Designing an antibody Fv against a TetR family regulator

The starting design is an antibody Fv modelled against a TetR family transcriptional regulator from Rhodobacterales.

Target: MSQTPPKPHHHGDLRAALIRAGIDILQTDGFHGLSLRKCAARAGVSHAAPAHHFDGLAGLKGAIAHHGLTLFREAMVAASKDETDDLARLKGICRGYLNFVAARPALFRLMFGFESHEIEKAAREIDDAVAYDVLRAACAPFVRKDLPAPILEAQVWSLIHGYATLYLTGNFLRDVHALPEQEAFDQVMAALDRMVSL

Starting design: VH: DVQLQESGPGLVKPSQSLSLTCSVTGYSITNLYTDSWIRQFPGNKLEWMGYIMFFFGTGFNPSLKSRFSITRDTSKNQFFLKLNSVTTEDTATYYCTRGYLFLLAFAFWGQGTSVTVSS VL: DIQLTQTTSSLSASLGDRVTISCRASQDLNDYLNWYQQKPDGTVKLLIYYGDYLASGVPSRFTASGSGRDYSLAISNLEQEDIATYFCQQDHSRPFTFGGGTKLEIK

Folding the sequences together gives this model.
Amino acid sequence: MSQTPPKPHHHGDLRAALIRAGIDILQTDGFHGLSLRKCAARAGVSHAAPAHHFDGLAGLKGAIAHHGLTLFREAMVAASKDETDDLARLKGICRGYLNFVAARPALFRLMFGFESHEIEKAAREIDDAVAYDVLRAACAPFVRKDLPAPILEAQVWSLIHGYATLYLTGNFLRDVHALPEQEAFDQVMAALDRMVSL
Amino acid sequence: DVQLQESGPGLVKPSQSLSLTCSVTGYSITNLYTDSWIRQFPGNKLEWMGYIMFFFGTGFNPSLKSRFSITRDTSKNQFFLKLNSVTTEDTATYYCTRGYLFLLAFAFWGQGTSVTVSS
Amino acid sequence: DIQLTQTTSSLSASLGDRVTISCRASQDLNDYLNWYQQKPDGTVKLLIYYGDYLASGVPSRFTASGSGRDYSLAISNLEQEDIATYFCQQDHSRPFTFGGGTKLEIK
């Protein structure tokens, strides 16, 4: 009574369903909960189906991480798109960054953690858009001769990536200073005012 | 100093796959590099083929989409090109390059390896 | 795709001269323009990145200028080791593209 995976013309649909199942499993079971079998079970397909789409667990992890980059970019755009001020948009990018990390810590760890090197050789996905393009656009209005784009981009990324990483491991402003999360964020992001001042 | 070296076959038959390895030596302190393949055709035209970035991002020249793949093994400080279904128009010198997350310029180049596609 | 045009395919100059190599883009690059030197033996080296920044280890006699669509590389006090082909390249938008190159010869 075993059935083979879906037909080839549904290939993209099944692959997308397995990726979505993997993201859901990361959310409920954490970073170490991911497996091909769990993804197949959650997607409602045979346990053999993932082998037609992914090169083992590493291939599945790479595909999930790649889709995570899309979700990440979308979070940054969503938090910044309604801002009318260039600095508010830049801080909105940083808010979107933190919103993603807070909502999806296991996915963030898969995408950006030290364990990510374990899956690099399986990555074959075409990347039509990169979260970095959003950062470039948000930094562009503040670029000047003594603050060129690559340097500003590196400073902003370092600030928000450092804060987001520390947020996952403990945040003394929240935990000891008893600041609400938004106020703690605002205090740290105030450094951006000084970075971009003329 | 960082050094890159391409390796692989110099001759490939049409319709076969080309596989190249870039080995990086000198020093490597992180996996925060952007690694790329670039080829130079007879007549000196340079073409960016694609990159693999830190965090599993890849980008490809649309003209090579579906034929080209790039992978990386940071434990060996190596990255790889595979180009399927080659034709004589894929005859070129192939360069591997290494850049940085915040600087997409091709900062370090290998010496180049000549690949001829002929029957 | 962004086209980069180096209208001069080759040029000759004498030792000690100053030469200028031009690159014109099909659209505004916002300074995302790099310059490379390819020696006759095929070795390639980054000279200039992000419009006019000098890469580490590159002599200060190399300079660059320009903005928007029009960029230039200048080499002052030309030396024998500067015999090479010079390429511009944009990293503004994928696919990243190169100019056709300008071959520099010393007479």

Numbering runs sequentially along each chain. Antibody residues are marked VH or VL, and unmarked ones belong to the target.

VH F55 rests on F112 and H161, VH F60 lies against loop residues E125 and I126, and VH F102 nestles among the helical Y132, E153, A154 and W157. VL tyrosines cover P148, A149 and P150, while VL R94 forms a salt bridge with D133. All structures and binding effects here are computed estimates that only experiments could confirm.

Each mutant is compared with the parent sequence, the best design up to that point.

1. In CDR-H2, the replacements are F to S at VH position 56 and T to L at VH position 58. Predicted affinity is essentially unchanged, and the parent sequence stays. VH F56 only grazes L69 in this pose, so serine probably has little to lose. VH L58 meets A122 and neighbouring residues add contacts, without net benefit.

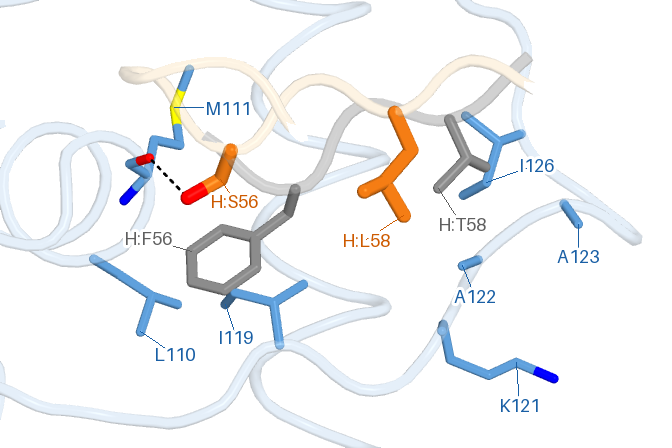
VH F to S at 56 and T to L at 58, with old side chains gray, new ones orange, and target residues including M111, I119 and A122 blue. These views use one predicted model apiece and draw its polar contacts as dashes; the text counts only contacts that most of the models share.

2. This mutant combines N to Y at VH position 31 (CDR-H1) with I to R at 52 and G to R at 59 (CDR-H2). It is predicted to impair binding severely. The original residues only brush S116, E120 and D127, yet the mutant has no reliable pose. Despite acidic neighbours, the arginines may be too bulky, though no replacement is tested alone.

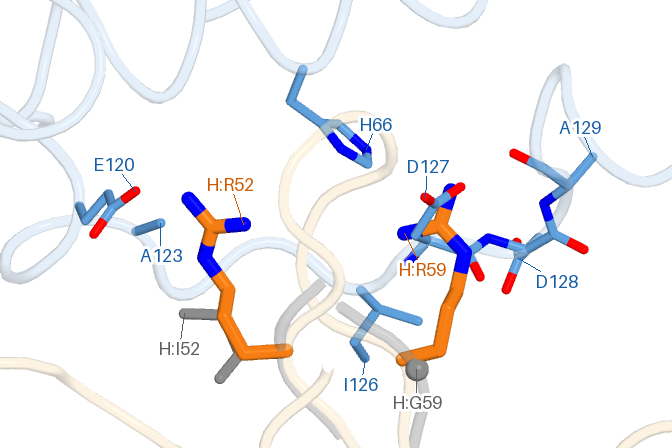
VH I to R at 52 and G to R at 59, overlaid on the parent's pose near E120 and D127.

3. With R to Y at VL position 94, in CDR-L3, predicted affinity is far lower. The arginine pairs with D133 and hydrogen-bonds to the D128 backbone. Tyrosine cannot supply that positive charge, which may be why no dependable pose emerges.

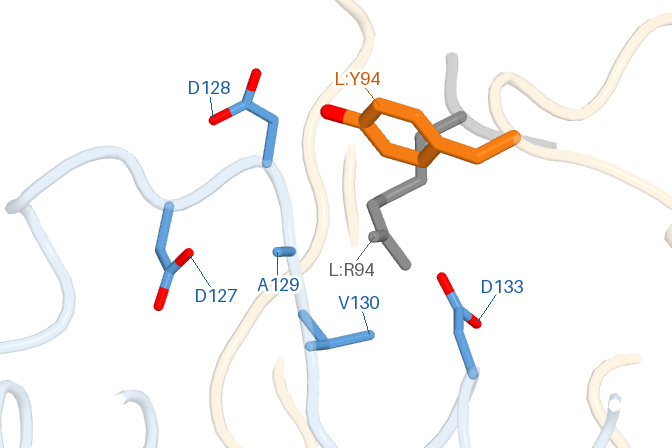
VL R to Y at 94, beside D128 and D133.

4. Also in CDR-L3, D to S at VL position 91 is predicted to improve binding. Both residues hydrogen-bond to R136 through their backbone. The new contacts arise elsewhere: VH Y51 and VH T58 engage A129, and VH M53 meets Y132. Shedding a negative charge may help on this acid-rich surface. This mutant becomes the parent sequence.

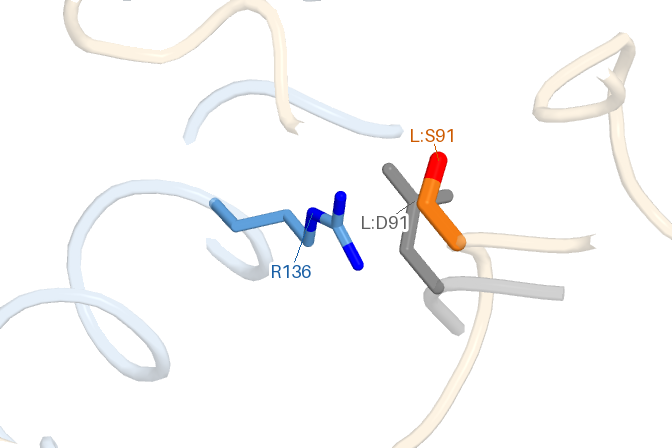
VL D to S at 91, with R136.

5. Next comes R to S at VL position 94, and predicted affinity is much lower. Serine is too short and neutral to replace the salt bridge with D133, and the pose becomes uncertain. Since small and large substitutes both fare badly, charge probably matters.

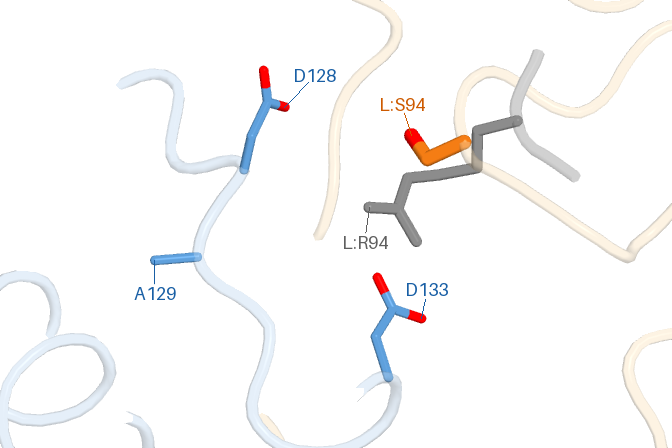
VL R to S at 94, near D128, A129 and D133.

6. Replacing F with Y at VH position 55, in CDR-H2, is predicted to impair binding. The phenylalanine now sits among F72, F108, M111, F112 and W157, of which tyrosine keeps only F112 and W157. Its hydroxyl may suit this greasy pocket poorly in the current pose.

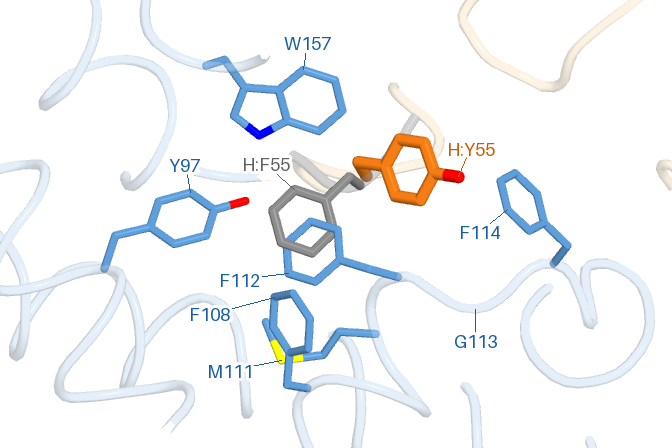
VH F to Y at 55, among F108, M111, F112 and W157.

7. In CDR-L2, Y to R at VL position 50 gives far lower predicted affinity. The tyrosine covers P148, A149 and P150 and hydrogen-bonds to the A149 backbone. A flexible, charged chain is probably a poor match for the proline rings, and the model finds no convincing pose.

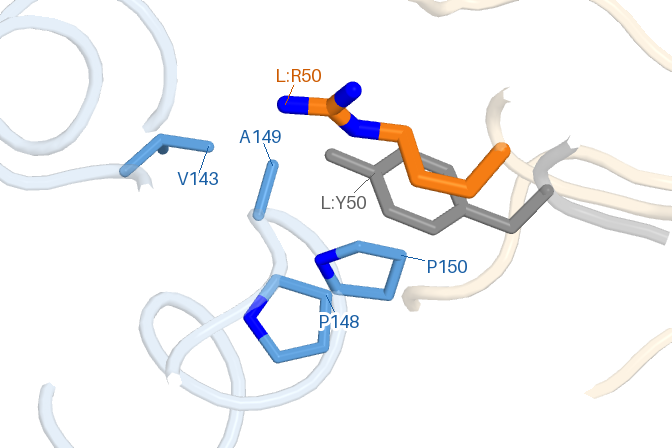
VL Y to R at 50, beside P148, A149 and P150.

8. This mutant carries F to I at VH position 54 and F to S at 55 (CDR-H2), plus A to P at 105 (CDR-H3). Binding is predicted to be greatly impaired. Both phenylalanines lean on F112 and W157, while VH A105 has no lasting contact. The mutant has no trustworthy pose, perhaps through lost aromatic packing or a loop distorted by proline.

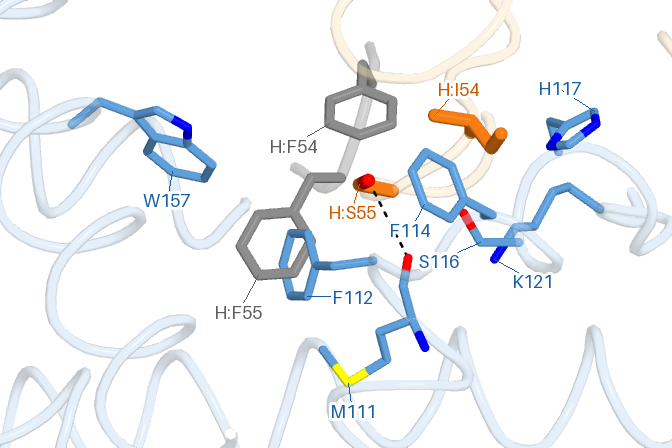
VH F to I at 54 and F to S at 55, near M111, F112 and W157.

9. Pairing F to T at VH position 54 with F to W at 56 gives higher predicted affinity. VH T54 lets go of F112 and W157. VH W56 keeps the phenylalanine's current partners, A131, Y132 and W157, reaches F72, M76, Y97 and L135, and forms a backbone hydrogen bond with Y132. The larger ring plausibly fills this hydrophobic pocket better, although its effect is not isolated. Both replacements are carried forward.

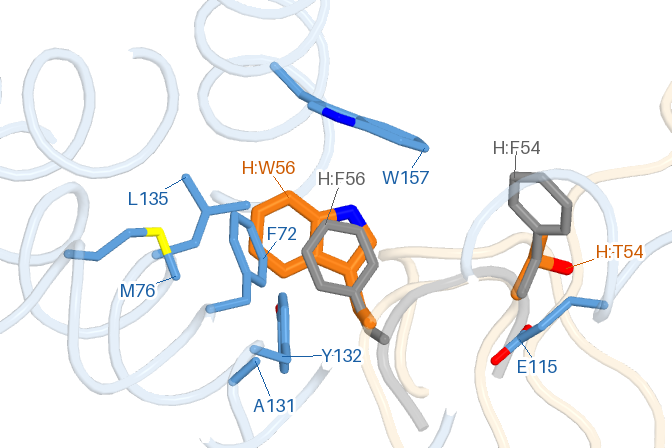
VH F to T at 54 and F to W at 56, with F72, Y132, L135 and W157.

10. The replacements here are Y to L at VH position 33 (CDR-H1), F to Y at VH position 55, and H to L at VL position 92 (CDR-L3). Together they are predicted to improve binding, and all enter the parent sequence. VH position 33 stays clear of the target, and VL L92 preserves a backbone bond to R136. The pose shifts: VH Y55 leaves F72, F108 and M111 and gains S116, VH W56 trades M76 for F112, and VH I52 meets E120. Tyrosine alone was unfavourable in mutant 6, so it may be tolerated here, or outweighed by the other replacements.

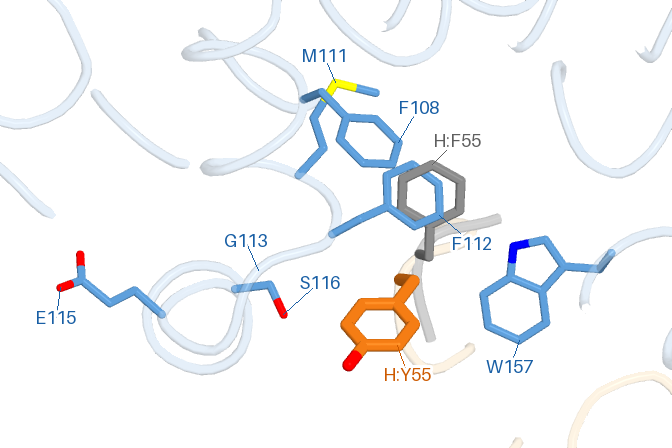
VH F to Y at 55, with F112, S116 and W157.

11. On this parent sequence, R to Y at VL position 94 is predicted to impair binding sharply. Salt bridges with D127 and D133 give way to packing against V130 and D133, and VH T58 loses bonds to the I126 and D128 backbones. A new salt bridge between VL D31 and K145 apparently cannot compensate.

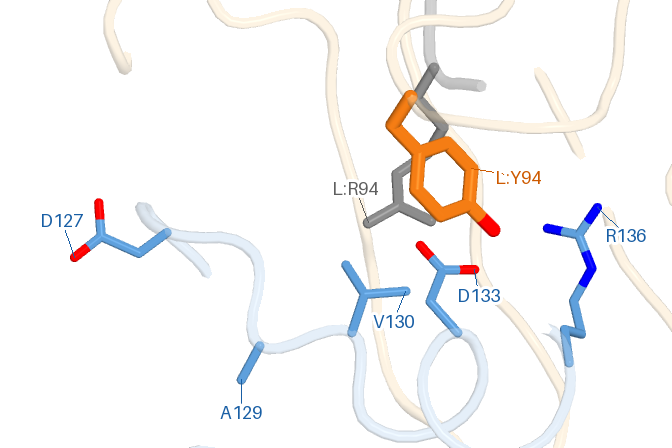
VL R to Y at 94, with D127, V130 and D133.

12. Combining M to W at VH position 53, W to L at VH position 56 and L to E at VL position 92 leaves predicted affinity far lower. No pose is well supported. Leucine may underfill the pocket, tryptophan may crowd Y132 where methionine fitted, and glutamate adds charge near an acidic surface, but these effects cannot be separated.

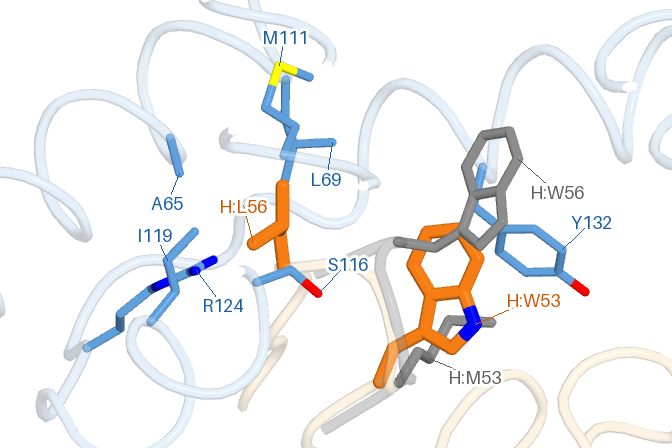
VH M to W at 53 and W to L at 56, superimposed on the parent's pose near L69, M111 and Y132.

13. In CDR-H3, L to I at VH position 101 and F to Q at 102 are predicted to impair binding. Isoleucine keeps leucine's contact with W157. Glutamine retains P150 but loses Y132, E153, A154 and W157, making the missing ring the likelier cause.

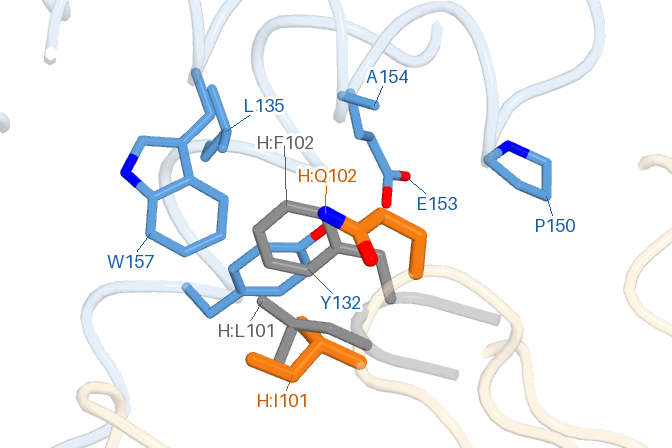
VH L to I at 101 and F to Q at 102, near P150, E153 and W157.

14. For F to Y at VH position 102 with L to W at 104, predicted affinity is lower. Tyrosine loses Y132, while tryptophan keeps leucine's contacts with Y132 and R136 and adds a hydrogen bond to E153. Crowding is possible, but the contacts do not clearly explain the decline.

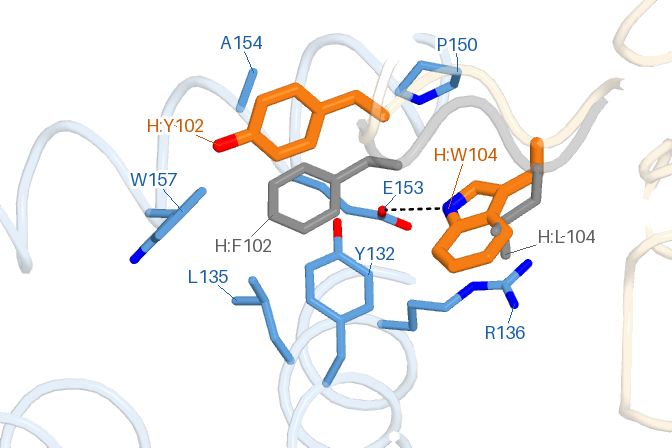
VH F to Y at 102 and L to W at 104, with Y132, R136 and E153.

15. Together, F to M at VH position 102 and R to Y at VL position 94 are predicted to impair binding heavily. Methionine loses Y132 and E153, and tyrosine exchanges the salt bridges for packing on D128 and V130. The VL replacement is costly even alone, so methionine's share is unclear.

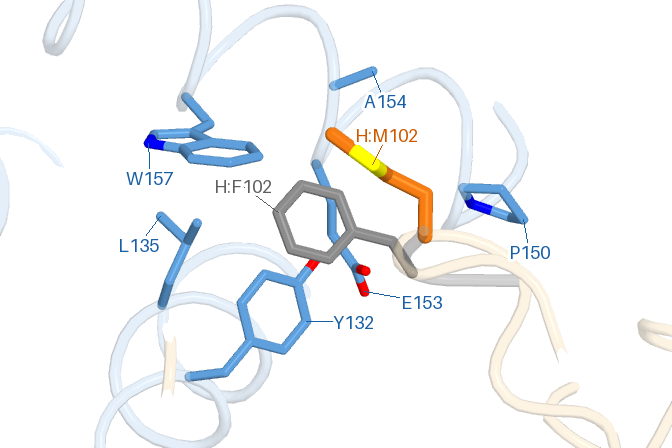
VH F to M at 102, among Y132, P150, A154 and W157.

16. Changing T to S at VH position 58 has little predicted effect on binding and is not kept. Serine loses the side-chain bonds to I126 and D128 but preserves backbone pairing with D128 and A129, suggesting that the main chain does most of the work.

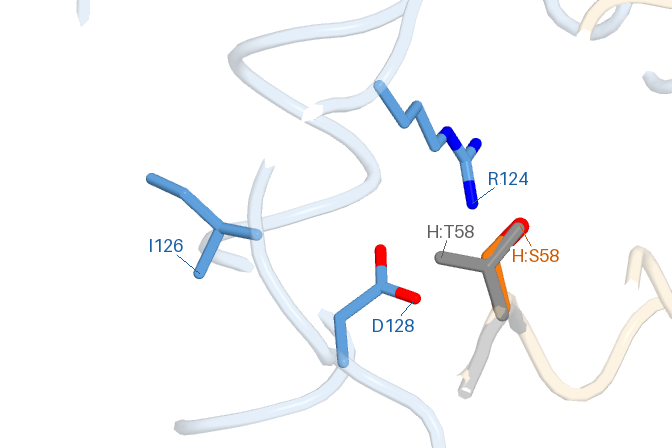
VH T to S at 58, beside R124, I126 and D128.

17. This mutant has Y to I at VH position 51 (CDR-H2), Y to I at VL position 53 (CDR-L2) and S to W at VL position 91. Predicted affinity is about the same, so the parent sequence stands. VH I51 releases A129, VL I53 releases K145 and P148, and VL W91 keeps the backbone bond to R136. New contacts, including VH L104 on P150, may offset the losses.

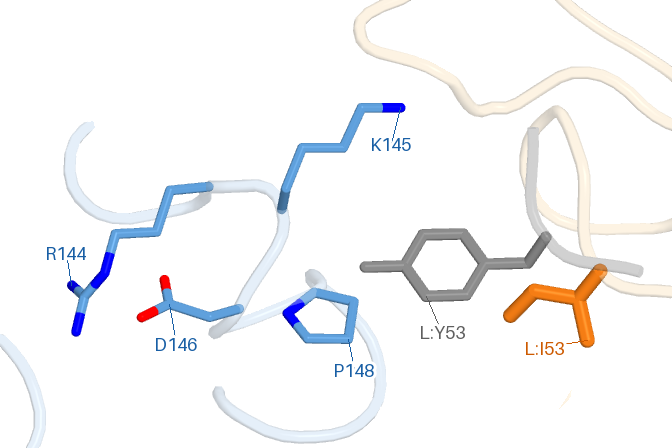
VL Y to I at 53, near K145 and P148.

The best design is mutant 10, with far higher predicted affinity than the start and a confidently modelled interface. It carries VH L33, T54, Y55 and W56, and VL S91 and L92.

Final design: VH: DVQLQESGPGLVKPSQSLSLTCSVTGYSITNLLTDSWIRQFPGNKLEWMGYIMTYWGTGFNPSLKSRFSITRDTSKNQFFLKLNSVTTEDTATYYCTRGYLFLLAFAFWGQGTSVTVSS VL: DIQLTQTTSSLSASLGDRVTISCRASQDLNDYLNWYQQKPDGTVKLLIYYGDYLASGVPSRFTASGSGRDYSLAISNLEQEDIATYFCQQSLSRPFTFGGGTKLEIK

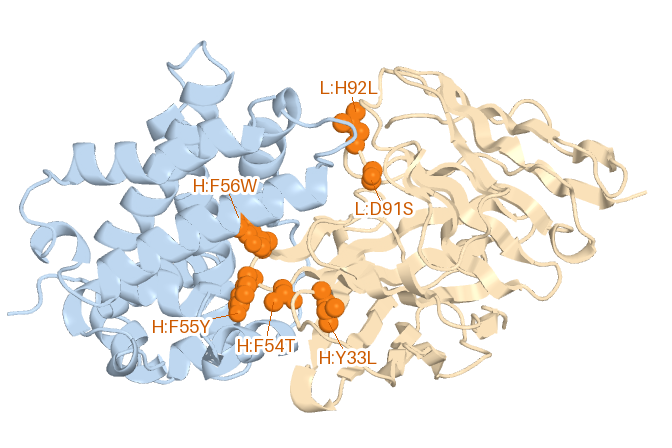
The final complex, target pale blue and antibody pale orange, with side chains that differ from the start as orange spheres.

The predictions favor aromatic rings against this target's helices: tryptophan at VH position 56 in the pocket lined by F72, Y97, L135 and W157, phenylalanine at VH position 102 between Y132 and W157, and tyrosine at VL position 50 over P148 and A149. VH position 55 also seems to need a ring, with the choice depending on its surroundings.

They also favor arginine at VL position 94, facing D127 and D133, and a neutral residue at VL position 91, whose backbone binds R136. VH position 58 pairs with the target's loop and accepts threonine or serine. The changes to avoid, by these predictions, are removing that arginine, putting charge at VL position 50, and trading the central rings for smaller or polar side chains.